# Side-chain replacements in a minibinder against an AraC-like DNA-binding protein

The target was an AraC-like DNA-binding protein from the Rhizobium/Agrobacterium group.

Target sequence: MLPRLTEIIFIEILRHQIMMAEPRSVGWLAALADPSLSRCLSLIHDDPGRNWSPEDLATATGLSRSALADRFQAMLSTLPIRYMRDWRLYLASVALATSSRPIAAIADEAGYATEAAFNRAFSRAFATPPAAWRATARE

Starting binder sequence: HDDDDDDIKKILKKLKKYLKPIQKQLMMIIIGIVLKIQKKEDDDDDDDDEDDIRAILIELVVRLIAINELIEIIDEIDELLEELD

Predicted complex (target, then binder):
């Protein structure tokens, strides 16, 4: 209990410092303070390899699918499943930069059935194809 | 002058297209760091590495705010340029 109170006070101080900026720039902080959204985000971040369904995330947070989606959209301007896909693409970008693993294997870990589908999604997210991303990041 | 306005629009559009993915990624990284800090406070309150992680977090948040402001400035300039048309 005391560590959570200290954490809440720290987050409130950080929120206060950030609230001097645009309100929409701190929606992510409100999401972290919301117990259901924070739990949803924890599930996505702690187990990125798990292919979460909208129903699984809603059940785990104690919300209906529509209630979770509405709150996620209001605070983070995206849907839980899209957030999860974007996070997996970010992790794939790190794997591309830090390993020599085949792009097909990284695509499979990111949840894509084909390397072609991964290449399209990655290029949309990073404005650069995965092979070019790897070449630039590794120097 | 009209050529200068078109060049500015192209540069700003390219810059915004570059900044939007960074904005999203930085937000997700910040979220991940905050979640890790919350877990560590349950286990060990005296961890000196936690102070270093919090300093990194503050710096990343400041950078996210700066990117948000740049995108807002670009949007305002785009609106002004459309009004001149």
């Amino acid at each position: 209990m005391l560590p959570r109170l200290t954490e809440i006070i720290f987050i409130e101080i950080l929120r206060h410092q950030i609230m001097m900026a645009e309100p929409r720039s701190v929606g992510w902080l409100a999401a972290l303070a919301d117990p259901s959204l924070s739990r949803c985000l924890s599930l996505i971040h702690d187990d990125p390899g798990r292919n979460w369904s909208p129903e699984d995330l809603a059940t785990a947070t104690g919300l209906s699918r529509s209630a979770l989606a509405d709150r996620f959209q209001a605070m983070l301007s995206t849907l839980p499943i899209r957030y999860m896909r974007d996070w997996r693409l970010y992790l794939a970008s790190v794997a591309l930069a830090t390993s020599s693993r085949p792009i097909a294997a990284i695509a499979d870990e990111a949840g894509y059935a084909t390397e072609a589908a991964f290449n399209r999604a990655f290029s949309r997210a990073f404005a650069t194809p995965p092979a070019a991303w790897r070449a630039t990041a590794r120097e | 002058h009209d050529d200068d306005d078109d060049d500015i629009k192209k540069i700003l559009k390219k810059l915004k297209k570059y900044l939007k993915p960074i904005q999203k990624q930085l937000m997700m990284i910040i979220i991940g760091i905050v979640l890790k800090i919350q877990k560590k406070e349950d286990d060990d309150d005296d961890d000196d590495d936690e102070d270093d992680i919090r300093a990194i977090l503050i710096e990343l948040v400041v950078r996210l705010i700066a990117i948000n402001e740049l995108i807002e400035i670009i949007d305002e300039i785009d609106e002004l340029l459309e009004e001149l048309d």

All structures and binding outcomes below were computed, and none was measured.

## Design 1: K24R, M27R, I29G

Predicted binding after K24R, M27R and I29G fell sharply relative to the template, the best design so far and initially the starting binder. The binder shifted, and its first helix lost several contacts: position 24 gave up a salt bridge to target Asp86 for a backbone hydrogen bond to Ala125, position 27 left target Leu76, and glycine hardly reached target Tyr90. Glycine may also have destabilized the helix.

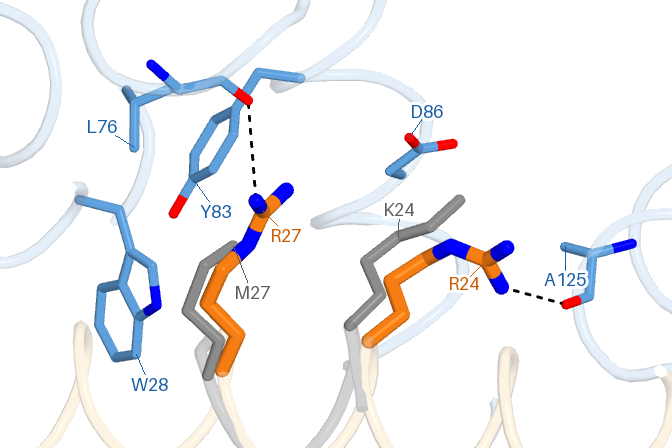
M27R and K24R near Trp28, Leu76, Asp86 and Ala125, with old side chains gray, new ones orange and target residues blue. Dashes in these pictures mark polar contacts in a single prediction; only those that persist from model to model count as bonds in the text.

## Design 2: K24Y, L35Q, D42A, L64E

Compared with the template, K24Y, L35Q, D42A and L64E produced much looser predicted binding. No reliable pose emerged. The replacements removed the partners of target Asp86 and Arg4 in two salt bridges, and made two packing leucines polar, including the one against target Leu32, Leu41 and His45.

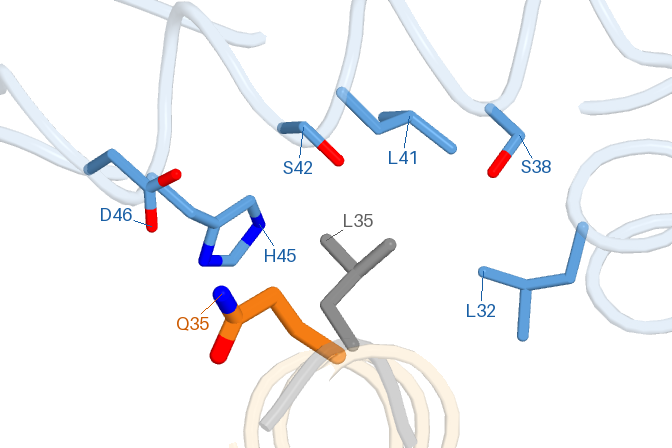
L35Q, laid onto the template's pose, near target Leu32, Leu41 and His45.

## Design 3: Q25V, L35Q, E41M, L64V

The Q25V, L35Q, E41M, L64V form was predicted to grip the target far less tightly. Its placement was also uncertain. Both this design and the previous one carried L35Q and replaced binder Leu64, which had rested on target Trp28, so neither loss could be singled out.

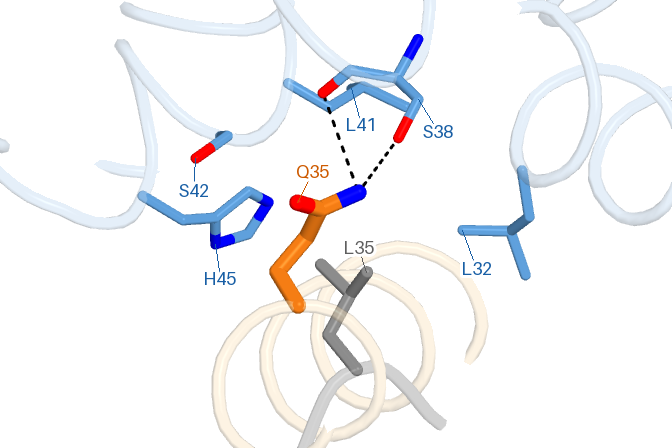
L35Q near target Leu32, Leu41 and His45.

## Design 4: V34F, R54M, E72Q

The V34F, R54M, E72Q variant was predicted to bind about as well as the template. Binder Phe34 still met target Leu32, while binder Met54 kept target Phe10 and added Thr6. Position 72 lost both a salt bridge to target Arg24 and a repulsion from Glu22, effects that may have cancelled.

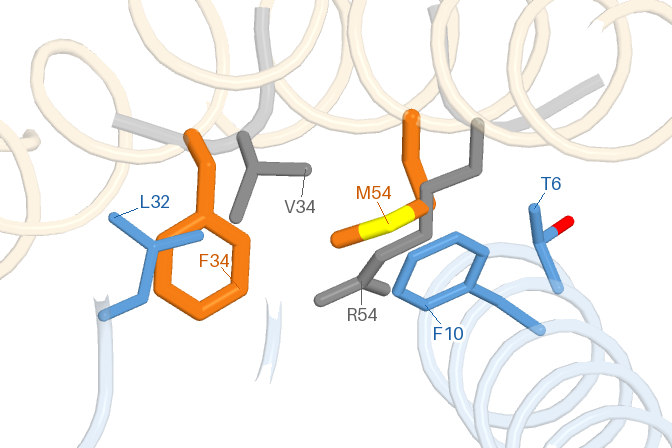
R54M and V34F near target Thr6, Phe10 and Leu32.

## Design 5: G32Y, V34Y, L35H, E41I

Following G32Y, V34Y, L35H and E41I, the complex showed impaired predicted binding. Binder Tyr32 gained packing on target His45 and Trp87, but binder His35 left target Leu32 and His45 and hydrogen-bonded to Ser38. That polar contact may have been poor compensation for leucine's nonpolar packing.

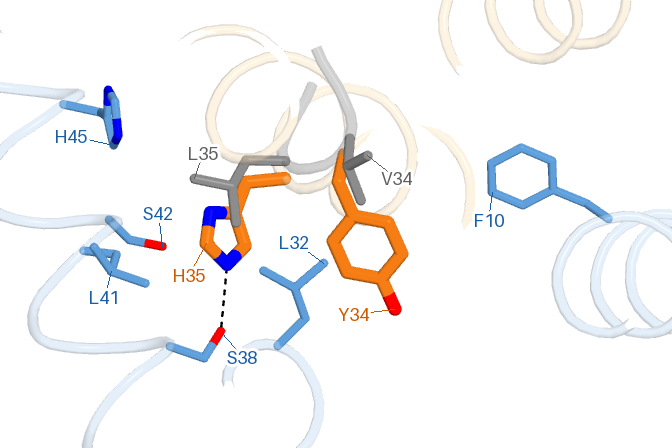
L35H and V34Y near target Leu32, Ser38, Leu41 and His45.

## Design 6: L35N, E41Y, L57V, L64F

Per the model, binding declined after L35N, E41Y, L57V and L64F. Binder Asn35 hydrogen-bonded to target Ser42 and Asp46 but abandoned Leu32 and Leu41. The pose shifted, and binder positions 57 and 64 left target Phe10 and Trp28, respectively. Once more, new hydrogen bonds apparently failed to offset displaced packing.

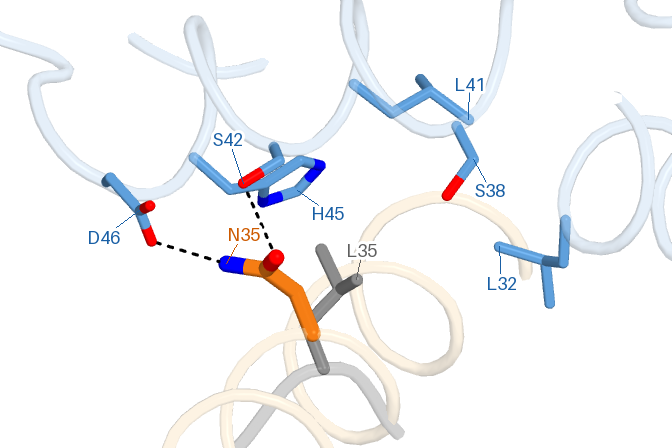
L35N near target Leu32, Leu41, Ser42 and Asp46.

## Design 7: V34F, E41N, V61I, E72S

Against the template, V34F, E41N, V61I and E72S gave roughly equivalent predicted binding. In a shifted pose, binder Ile61 kept target Trp28 and traded Ile18 for Ile13. Binder positions 41 and 72 made no lasting contact, suggesting that their glutamates had contributed little overall.

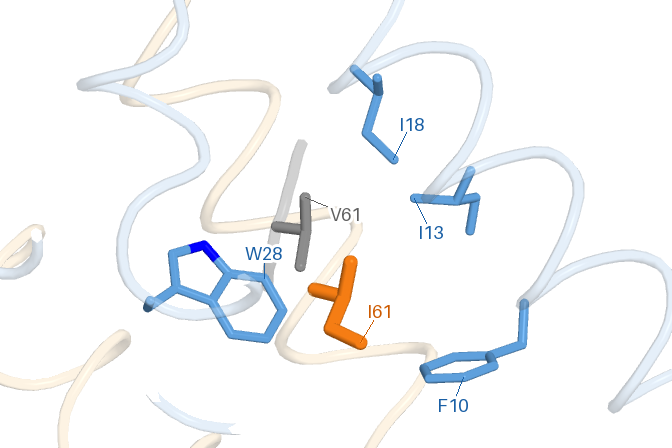
V61I near target Ile13, Ile18 and Trp28.

## Design 8: G32Y, V34I, E72N

The G32Y, V34I, E72N form held the target about as tightly in the model. Binder Asn72 hydrogen-bonded to target Arg24. Binder Tyr32 packed on target Trp87 and His45, while binder Ile31 and Leu35 lost that histidine. Tolerance of G32Y here made it a less likely cause of design 5's decline.

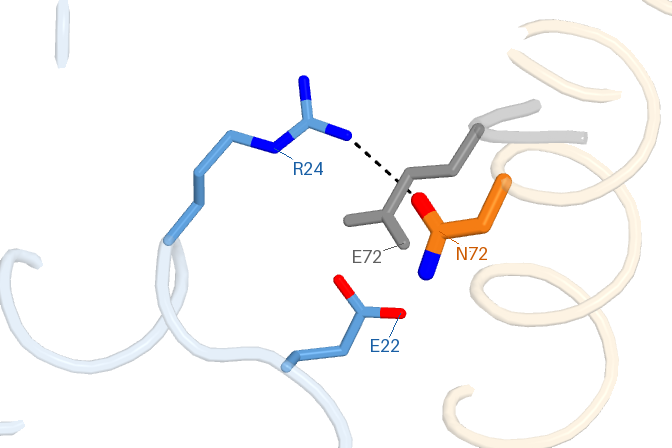
E72N near target Glu22 and Arg24.

## Design 9: Q38K, I58L, V61I, N68V

The Q38K, I58L, V61I, N68V variant was expected to bind about as well as the template. Binder Leu58 gained packing on target Phe10, Ile13 and Leu14, and binder Val68 on target Ser25, whereas binder Lys38 only grazed the surface. The extra second-helix packing brought no evident benefit.

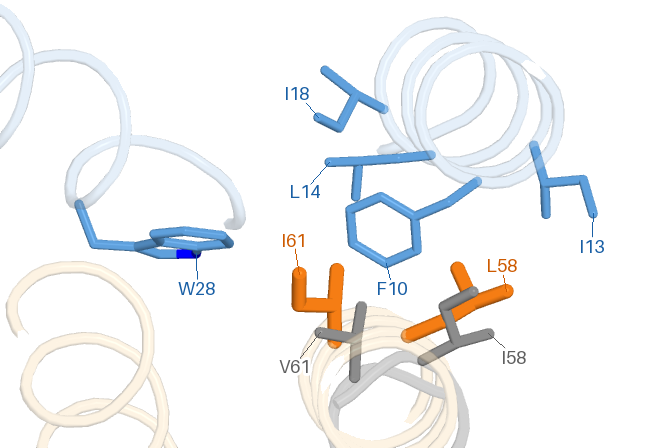
V61I and I58L near target Phe10, Ile13, Leu14 and Trp28.

## Design 10: K39I, D45L, R54L, E72R

Following K39I, D45L, R54L and E72R, predicted binding was essentially unchanged. Salt bridges to target Asp46 and Arg24 disappeared, and binder position 54 moved from target Phe10 to Thr6 and Glu7. Both bridges seemed dispensable, as ion pairs exposed to water often are.

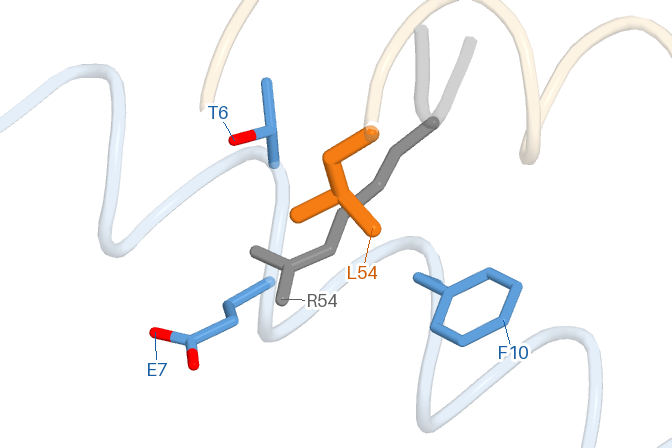
R54L near target Thr6, Glu7 and Phe10.

## Design 11: M28A, D42Q, E72Q

Modelled binding dropped after M28A, D42Q and E72Q. Binder Ala28 still touched target Tyr83 and Trp87 but no longer Asp86. The pose shifted, and salt bridges from binder positions 24 and 42 to target Asp86 and Arg4 were lost. Alanine plausibly underfilled methionine's aromatic site, although D42Q may have contributed.

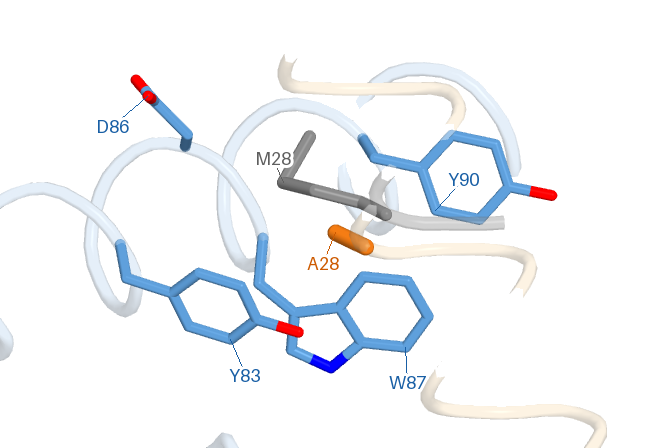
M28A near target Tyr83, Asp86 and Trp87.

## Design 12: R54L, L64F, E72S

R54L, L64F and E72S produced predicted binding comparable to the template's. Binder Leu54 retained target Phe10, and binder Phe64 retained target Trp28 while adding Ile18. L64F was therefore tolerable in this setting, although it had been part of design 6.

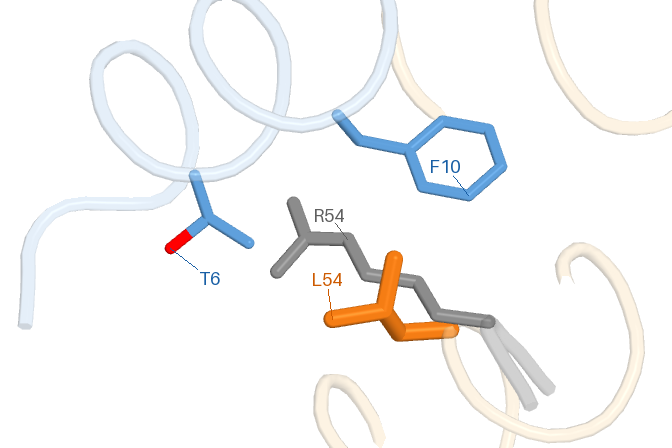
R54L near target Thr6 and Phe10.

## Design 13: E41D, R54W, L64F

The E41D, R54W, L64F form was computed to grip about as tightly as the template. Binder Trp54 packed on target Phe10 and Ile11, and binder Phe64 on target Val26 and Trp28. Larger rings on the second helix were accommodated without apparent gain, and the starting binder remained the template.

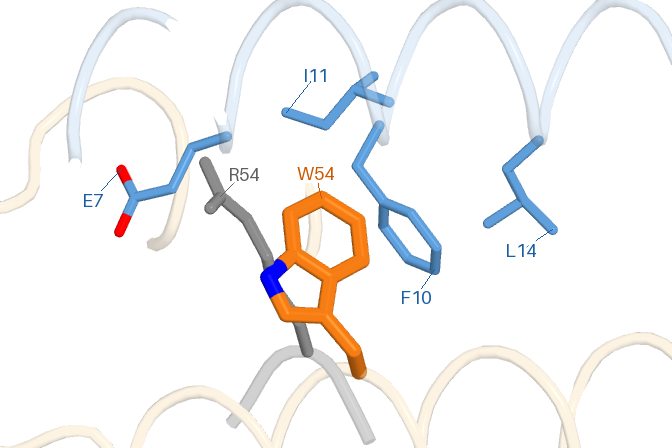
R54W near target Phe10 and Ile11.

## Design 14: P21M, Q25F, M27E, I29V

The P21M, Q25F, M27E, I29V variant was predicted to bind better, and became the template. Binder Met21 packed on target Ala125 and Phe126, where proline had only brushed Ala125. Binder Phe25 extended glutamine's contact with target Phe126 to Asp86 and Tyr90, and binder Val29 kept that tyrosine. Binder Glu27 retained target Trp28 but lost Leu76, and the shifted pose shed some second-helix contacts.

Fuller coverage of this aromatic patch was a likely explanation, perhaps aided by removing a helical proline, but no replacement was tested alone.

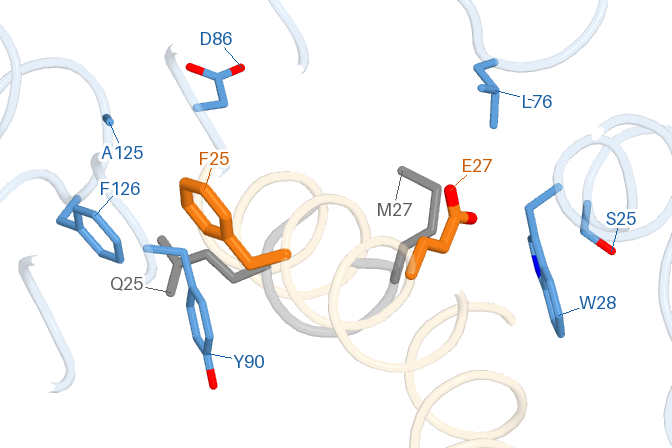
Q25F and M27E near target Trp28, Asp86, Tyr90 and Phe126.

## Design 15: M28Y, I31M, D51R, V61I

Following M28Y, I31M, D51R and V61I, predicted binding was severely impaired relative to the new template. Binder Tyr28 lost target Asp86, and binder Met31 exchanged target Leu41 and His45 for Leu76. Contacts at binder positions 51 and 61 were unaltered, pointing to a poorer fit at 28, 31 or both.

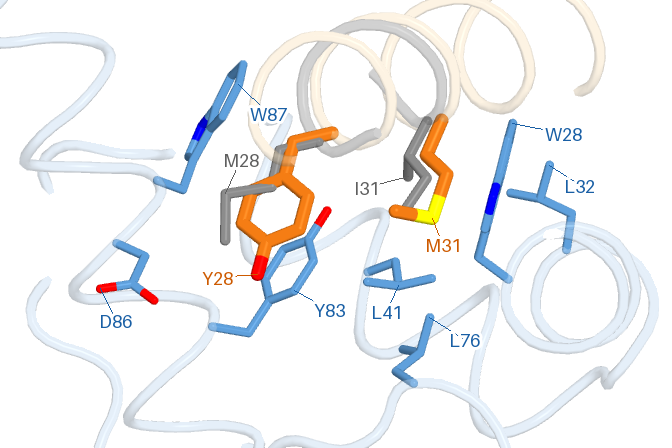
I31M and M28Y near target Leu41, Leu76, Tyr83 and Asp86.

## Design 16: V29Y, I31V, L35T

Per the model, V29Y, I31V and L35T lowered binding. Binder Tyr29 kept target Tyr90, but the shorter Val31 lost target His45 and Tyr83, and binder Thr35 lost target Leu32 and His45. In the shifted pose, binder Gln38 gained hydrogen bonds to target Leu32 and Ser38, which apparently did not repay the thinner packing.

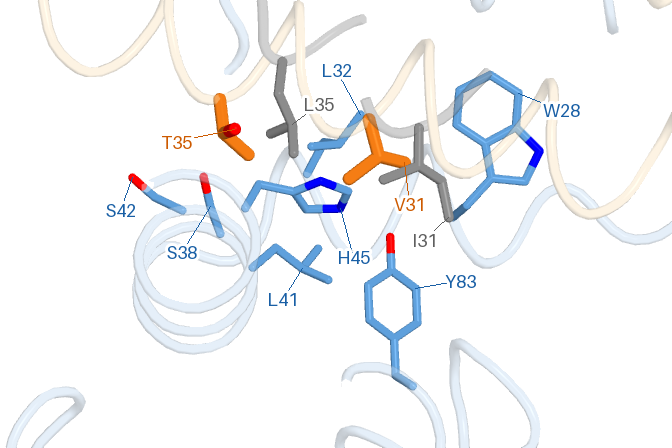
I31V and L35T near target Leu32, Leu41, His45 and Tyr83.

## Design 17: K24M, F25L, I30V, I31L

Compared with the template, K24M, F25L, I30V and I31L gave much looser predicted binding. No dependable pose was found, leaving the cause uncertain. The replacements removed the charge paired with target Asp86 and the ring against Tyr90 and Phe126, and reshaped two side chains that had met target Trp28.

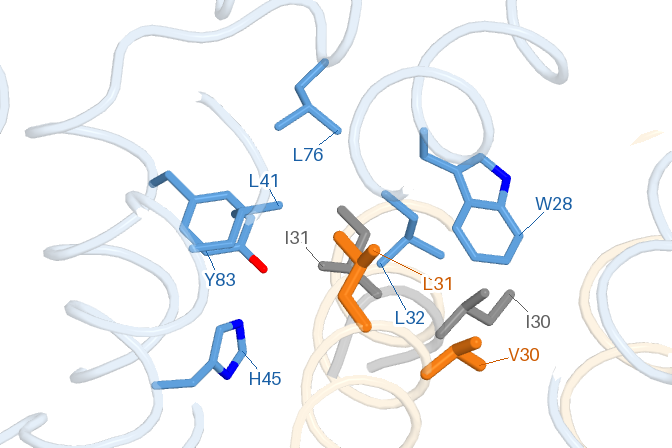
I31L and I30V near target Trp28, Leu32, Leu41 and Tyr83.

## Design 18: Q38R, D46T, I71Y

The Q38R, D46T, I71Y form was predicted to grip more tightly, and became the template. Binder Arg38 hydrogen-bonded to target Ser38 and the Leu32 backbone, where glutamine had only skimmed Ser38. Unlike the unengaged isoleucine, binder Tyr71 packed on target Arg24 and Val26, hydrogen-bonded to Trp28 and made a backbone hydrogen bond with Arg24. Binder Thr46 made no steady contact.

Although the pose shifted and binder Leu64 left target Trp28, the first helix kept its packing. The gain probably came from adding to that intact core through position 38, 71 or both.

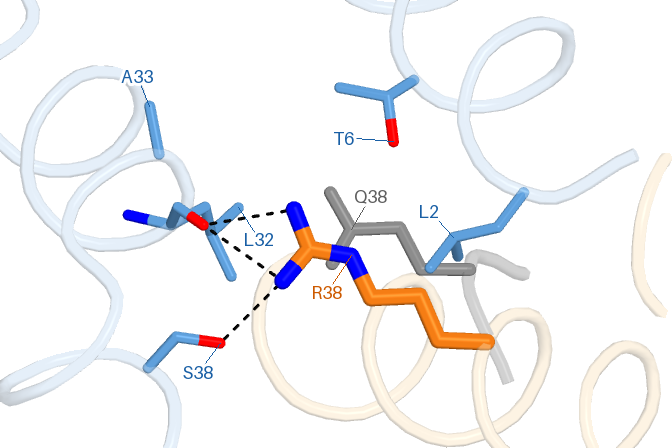
Q38R near target Leu32, Ala33 and Ser38.

## The final design

Design 18 was the best overall, with a confidently modelled interface and better predicted binding than the start. It carried P21M, Q25F, M27E, I29V, Q38R, D46T and I71Y.

Final binder sequence: HDDDDDDIKKILKKLKKYLKMIQKFLEMVIIGIVLKIRKKEDDDDTDDDEDDIRAILIELVVRLIAINELYEIIDEIDELLEELD

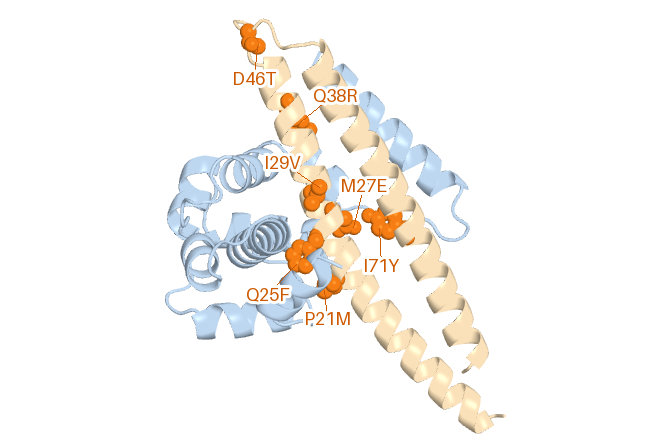
The final complex, with the target pale blue, the binder pale orange and side chains that differ from the start as orange spheres.

## What the predictions favored

The predictions favored a closely fitted, largely nonpolar face on the first helix: binder Met28 against target Tyr83, Asp86 and Trp87, binder Ile31 among target Trp28, Leu32, Leu41, His45 and Tyr83, and binder Leu35 over target Leu32, Leu41 and His45. Binder Lys24 supplied a positive charge for target Asp86. Every design replacing any of these four fared worse, though always alongside other replacements.

Predicted gains came with additions around this core: methionine at binder position 21 and an aromatic ring at 25 for the patch around target Phe126, a long hydrogen-bond donor at 38 for target Ser38 and the Leu32 backbone, and tyrosine at 71 for target Arg24, Val26 and Trp28. Binder positions 34, 41, 54 and 72 accepted varied side chains without benefit.

The predictions argued against polar residues at binder position 35, changes of size or shape at 28 and 31, loss of Lys24, and hydrogen bonds gained at the expense of core packing.